Side-chain substitutions in a minibinder against ribose 5-phosphate isomerase B

The surface covered by the binder comprised helical faces, a short strand and neighbouring loops of ribose 5-phosphate isomerase B, from a bacterium of the candidate phyla. It mixed aromatic side chains with charged ones. All structures and binding outcomes described here were computed, and none was measured.

The target sequence was: MKISIGSDHKGFILKEKIKKCFSADKIKFEDHGAFSEESVDYPDYVSLVADDVINKKCDFGILICESGIGMSIAANKHKGIFAAYVINEKTASSAKRHNNANVLVLGSAIVNHDNVCEIVETFAKEKFEGGRHKRRIRKIYGSQENN

The starting binder, a helical protein of 73 residues, was: GLEEFLEEVRELVKEEFKKHGISEEEAEKLYRFLKQYVYLFFDEKSAEELKEDVEQHIDSQIKIVLRKLREAQ

The predicted pose of the binder on its target:
């Protein structure tokens, strides 16, 4: 499994914690940055993660900023990205199972850092349920094409 | 050691940016960020892991810079 990951400077520490959680696993990270806590422009990193997911270079993406709001907005402007703002394991599970999310968005000031590894693990393990959820997702694609 | 590794990183950034027509100013800017990254993880990661991280970071920054240059045209 390969995960594309990016953050702004406010998400840098949490991003490094997530990578450390899975350093012994067969999970590989394509880490685009940020690379310190010095100020950067978060949309730059959104584009790199989105490209990895759209082009199937990575199985899913993770985007982290302070609130998670900016990353969520920017990621969903990319055609083919279903970015889900997630605050706990329950929302991570629902995002995958019901919404077929392909990018996990976290707010470093919002999520509990002590269980963020479980949040990511849940998102990685859950599978899209299909059925009525697939029909609903097709309506989102229609809106993206028309707008 | 650390100083020798940092000099290798600096030269690698300069070489990779030059290949893509990106200024030495942009290369020095990235090097300053990578230097902080290396200091943070020098004692926690192997030289091979750090080199891999640095190479990913250089590649990502090249993509960002090239997109900005295309958008400015």
């Amino acid at each position: 499994m390969k995960i594309s990951i990016g953050s702004d400077h406010k998400g840098f520490i949490l991003k490094e914690k997530i990578k450390k959680c899975f350093s012994a696993d067969k999970i590989k990270f394509e880490d685009h940055g940020a690379f310190s806590e010095e100020s950067v422009d978060y949309p730059d990193y959104v584009s790199l993660v989105a490209d990895d997911v759209i082009n199937k270079k990575c199985d899913f993406g993770i985007l982290i900023c302070e609130s998670g709001i900016g990353m969520s907005i920017a990621a969903n402007k990319h055609k083919g990205i279903f970015a889900a703002y997630v605050i706990n394991e329950k929302t991570a599970s629902s995002a995958k199972r019901h919404n077929n999310a392909n990018v996990l968005v976290l707010g470093s000031a919002i999520v509990n850092h002590d269980n963020v590894c479980e949040i990511v693990e849940t998102f990685a393990k859950e599978k899209f349920e299909g059925g009525r959820h697939k029909r609903r997702i097709r309506k989102i694609y229609g809106s993206q094409e028309n707008n | 050691g650390l100083e020798e590794f940092l000099e290798e990183v600096r030269e690698l950034v300069k070489e990779e940016f030059k290949k893509h027509g990106i200024s030495e100013e942009e290369a020095e800017k990235l090097y300053r960020f990578l230097k902080q990254y290396v200091y943070l993880f020098f004692d926690e990661k192997s030289a091979e892991e750090l080199k891999e991280d640095v190479e990913q970071h250089i590649d990502s920054q090249i993509k960002i810079v090239l997109r900005k240059l295309r958008e400015a045209q």

In the first trial, changing binder tyrosine 37 to tryptophan was predicted to weaken binding. Tyr37, on the second helix, had rested against the target's Phe12 and Phe35, whereas the variant could not be placed reliably. The larger ring may not have fitted there, and the starting design was retained.

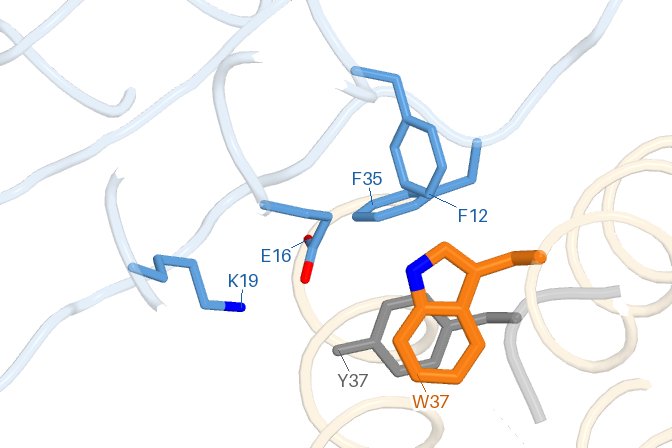
Tyrosine 37 to tryptophan near target Phe12 and Phe35, with the old side chain in gray, the new one in orange and target residues in blue. In every panel, a dashed line is a polar contact in that particular model; the discussion ignores those that don't recur across predictions.

Modelled binding deteriorated after substitution of serine 60 to lysine, on the binder's third helix. Ser60 had lain against target His32 and hydrogen-bonded to it. With lysine the binding arrangement became uncertain, perhaps for lack of room.

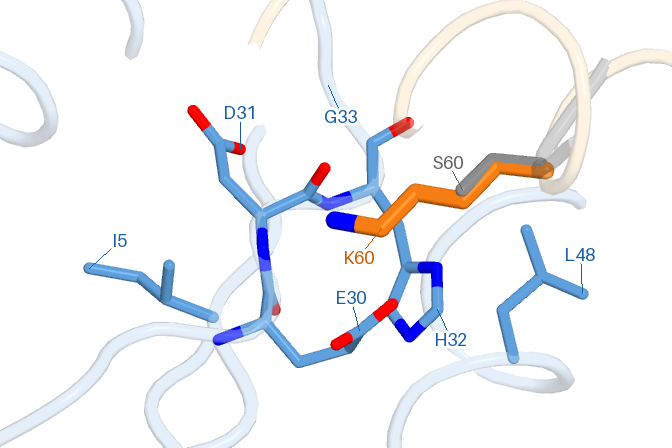
Serine 60 to lysine, overlaid on the earlier pose, near target Glu30, Asp31 and His32.

Histidine 57 to lysine, on the same helix, gave weaker predicted binding than the best design so far. The histidine had touched target Asp31 and Phe35, and no dependable complex emerged without it. A flexible chain was probably a poor replacement for a flat ring, despite the acid nearby.

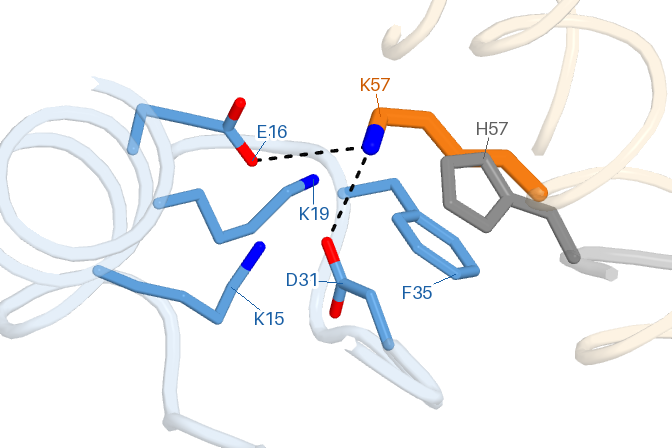
Histidine 57 to lysine near target Asp31 and Phe35.

With tyrosine 37 changed to phenylalanine, the expected affinity rose. The ring still met target Phe12 and Phe35, and binder Gln56 gained a hydrogen bond to the backbone of target Asp31. Together with the tryptophan result, this suggested that the site suited a compact, wholly nonpolar ring. Phe37 was carried forward.

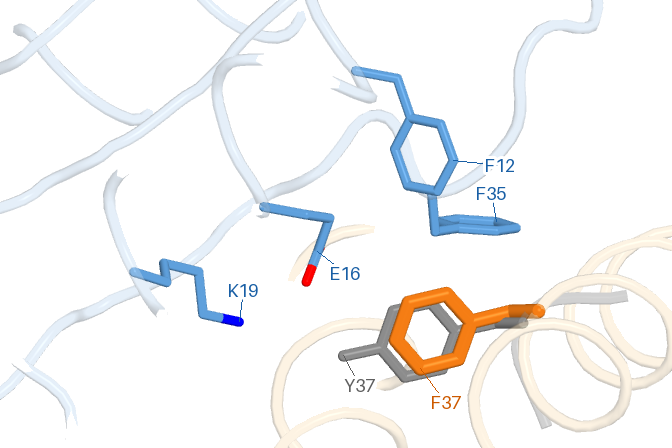
Tyrosine 37 to phenylalanine near target Phe12 and Phe35.

The effect of phenylalanine 33 to glutamine, on the second helix, was a computed improvement. The binder's ring had lain against target Phe35 and Glu38. Glutamine preserved the first contact and hydrogen-bonded to Glu38, plausibly because an amide suits a carboxylate better than a nonpolar ring does. Gln33 was kept.

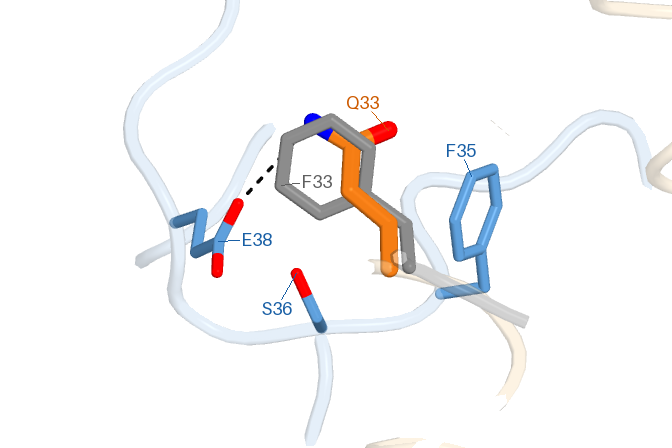
Phenylalanine 33 to glutamine near target Phe35, Ser36 and Glu38.

Lysine 68 to arginine, late in the binder's third helix, made little predicted difference. Both positive side chains formed a salt bridge with target Asp44, so the lysine stayed.

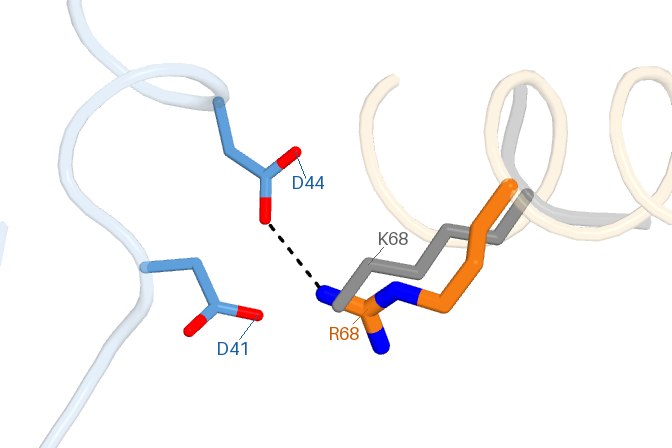
Lysine 68 to arginine near target Asp41 and Asp44.

Binding was modelled as poorer after the change of leucine 34 to isoleucine. Leu34 had reached target Phe35 from the second helix. Isoleucine made no lasting contact, and binder His57 also lost touch with target Asp31. Branching closer to the backbone may have spoiled the fit, and leucine was retained.

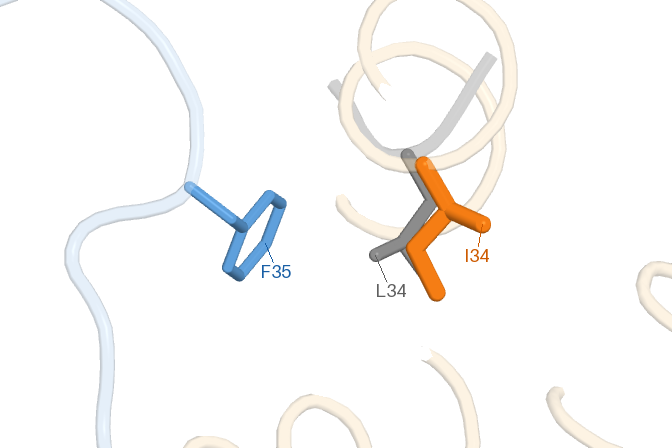
Leucine 34 to isoleucine near target Phe35.

Histidine 57 to tyrosine strengthened predicted binding relative to the best design so far. Tyrosine maintained the contacts with target Asp31 and Phe35, extended them to His32 and Gly33, and hydrogen-bonded to Lys15, Glu16 and Asp31. Its ring apparently filled the site while placing a hydroxyl, which can both donate and accept hydrogen bonds, among charged partners. Tyr57 was carried forward.

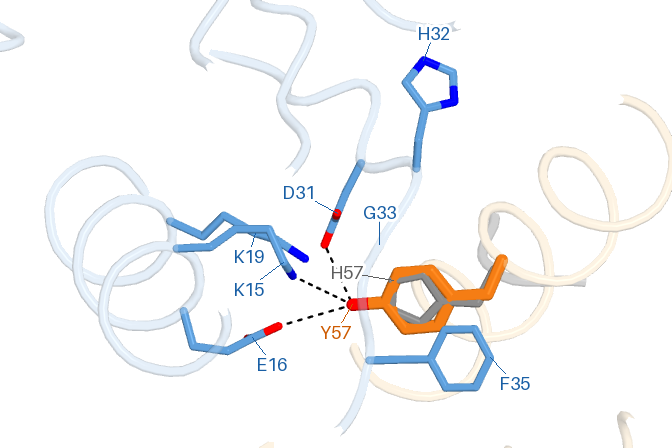
Histidine 57 to tyrosine among target Lys15, Glu16, Asp31, His32, Gly33 and Phe35.

When that tyrosine 57 was changed to arginine, the expected affinity fell sharply. Arginine touched target Phe35 and hydrogen-bonded to Tyr45 but lost the tyrosine's other partners. Binder Asp53 gained contact with Phe35, while binder Leu30 and Gln61 lost it, and Gln61 gave up its bond to Tyr45. As with lysine, a long positive chain seemed unable to replace a ring, and tyrosine remained.

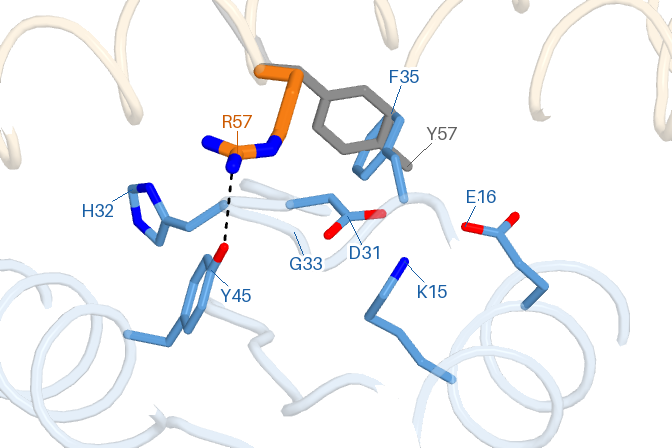
Tyrosine 57 to arginine near target Asp31, Phe35 and Tyr45.

Glutamate 26 to aspartate had no clear effect on computed binding and was not adopted. Neither acid at this position on the binder's second helix made a persistent contact with the target.

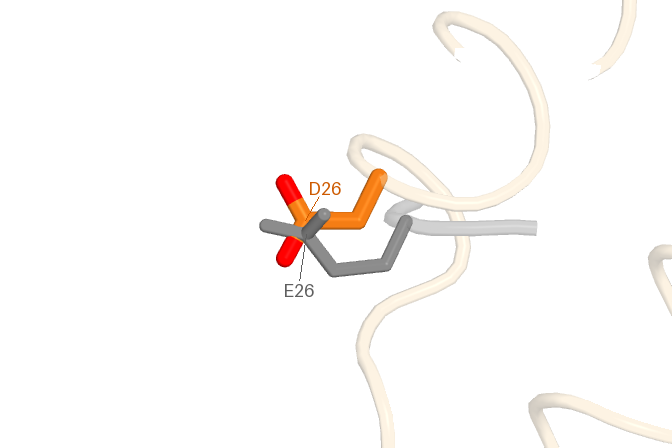
Glutamate 26 to aspartate, with no target residue close enough to be drawn.

For tyrosine 39 to arginine, the prediction was essentially unchanged, and tyrosine stayed. Although it lay on the second helix beside interface residues, neither side chain consistently engaged the target.

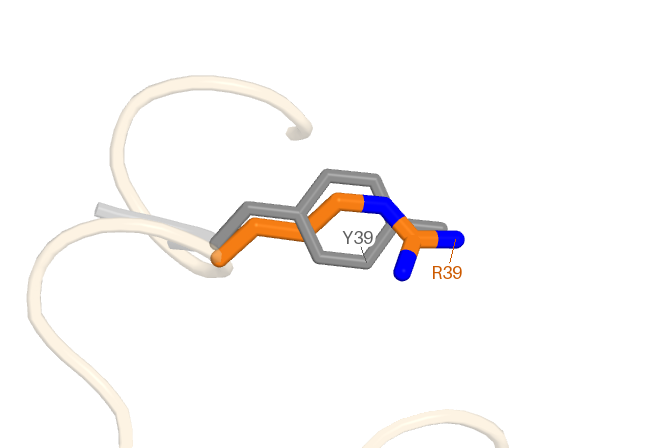
Tyrosine 39 to arginine, with no target residue in range.

Modelled binding declined after substitution of phenylalanine 41 to threonine. Phe41, late in the binder's second helix, had covered target Phe12 and Glu16. Threonine held neither contact, probably because it was too short, and the ring was kept.

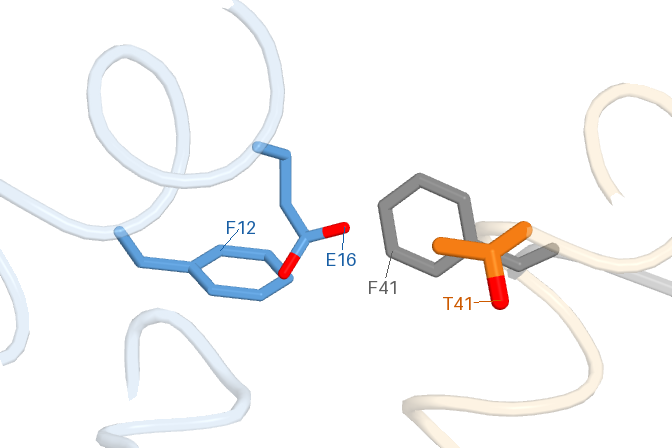
Phenylalanine 41 to threonine near target Phe12 and Glu16.

Leucine 2 to methionine left predicted binding comparable to that of the best design so far and was set aside. Both residues, at the start of the binder's first helix, lacked regular contact with the target.

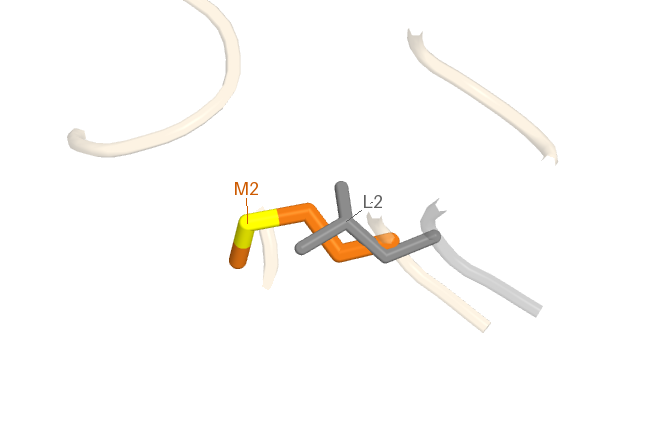
Leucine 2 to methionine, with no target residue near enough to show.

With histidine 20 changed to asparagine, the expected affinity scarcely moved. This first-helix position lay outside the interface before and after, and histidine was retained.

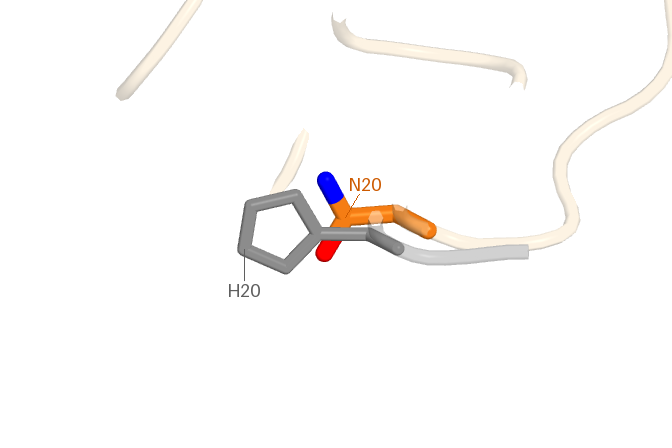
Histidine 20 to asparagine, with no target residue close enough to appear.

The effect of serine 60 to glutamate was a large loss of computed binding. In place of the serine's close, hydrogen-bonded fit against target His32, there was no credible binding arrangement. Since long side chains of both charges had fared poorly, size was the likely common cause, perhaps aggravated here by the target's Glu30 and Asp31. Serine remained.

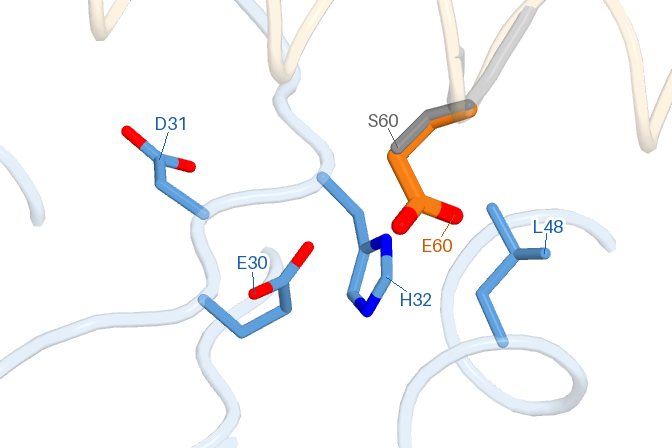
Serine 60 to glutamate, overlaid on the earlier pose, near target Glu30, Asp31 and His32.

Isoleucine 64 to phenylalanine was predicted to be much worse and was discarded. From the binder's third helix, Ile64 had nestled against target Asp44, Tyr45 and Leu48. The variant's position on the target was unresolved, suggesting that a rigid ring overfilled the space.

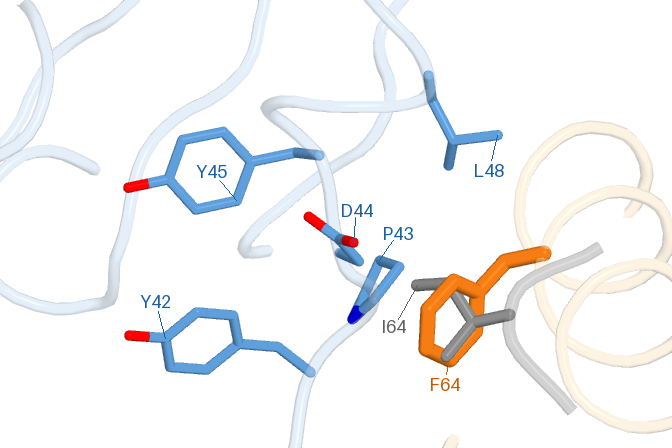
Isoleucine 64 to phenylalanine near target Asp44, Tyr45 and Leu48.

Modelled binding deteriorated greatly after the change of glutamine 56 to tyrosine. The third-helix glutamine had hydrogen-bonded to the backbone of target Phe29 and Asp31, whereas tyrosine merely leaned on Glu30. An amide can pair with the exposed edge of a strand in a way that a phenol ring evidently did not, and Gln56 was kept.

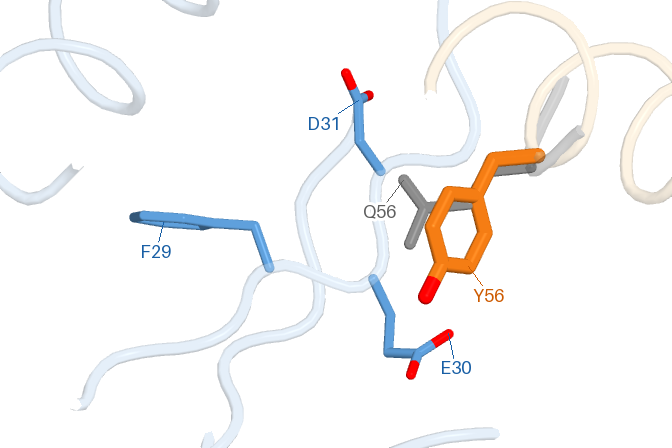
Glutamine 56 to tyrosine beside target Phe29, Glu30 and Asp31.

Arginine 67 to tyrosine weakened predicted binding relative to the best design so far and was not kept. Arg67, on the binder's third helix, had hydrogen-bonded to target Ser47, while tyrosine found no stable partner. The reach and flexibility of arginine probably mattered here.

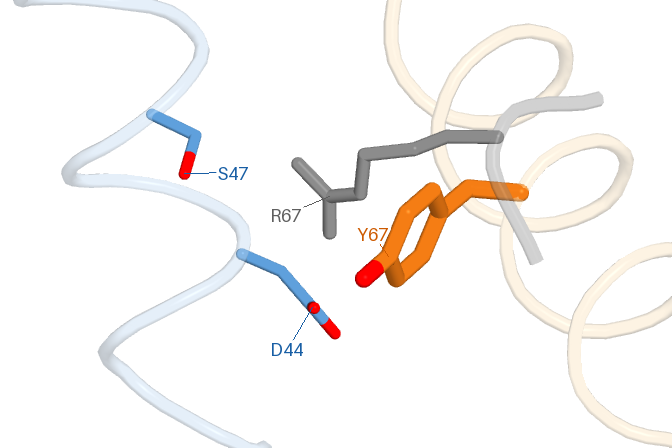
Arginine 67 to tyrosine near target Asp44 and Ser47.

The best design overall combined three substitutions: tyrosine 37 to phenylalanine, phenylalanine 33 to glutamine and histidine 57 to tyrosine. It was predicted to bind far better than the starting design, with a confidently modelled interface.

Its sequence was: GLEEFLEEVRELVKEEFKKHGISEEEAEKLYRQLKQFVYLFFDEKSAEELKEDVEQYIDSQIKIVLRKLREAQ

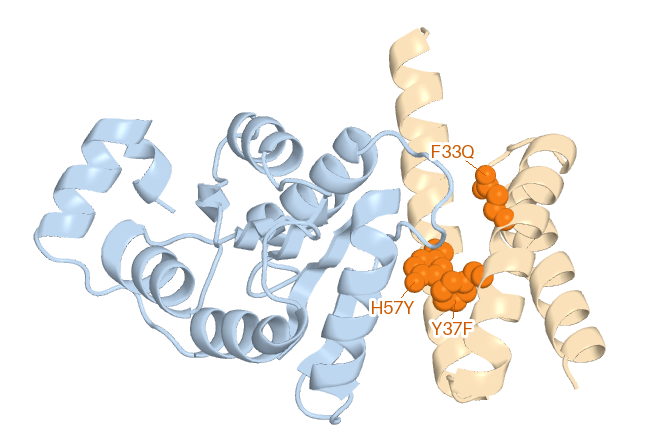
The final complex, with the target in pale blue, the binder in pale orange and the side chains that differ from the start as orange spheres.

Overall, the predictions favored close nonpolar packing over the target's Phe12 and Phe35, supplied by binder Leu34, Phe37 and Phe41 with support from Leu30 and Leu40. Glutamine was preferred to phenylalanine at binder position 33, although its bond to target Glu38 was not evident in the final model, leaving the reason uncertain. On the third helix, the models favored an amide at 56 for the target's strand backbone, tyrosine at 57 for the site around target Asp31, a small polar residue at 60 against His32, and an aliphatic residue at 64 against Tyr45 and Leu48. Arginine suited binder position 67, and either lysine or arginine served at 68 opposite target Asp44.

Substitutions away from the interface offered no predicted gain. Those to avoid, according to the models, were added bulk at binder positions 37, 60 and 64, long positive chains at 57, isoleucine at 34, a short side chain at 41, and tyrosine in place of the hydrogen-bonding residues at 56 and 67.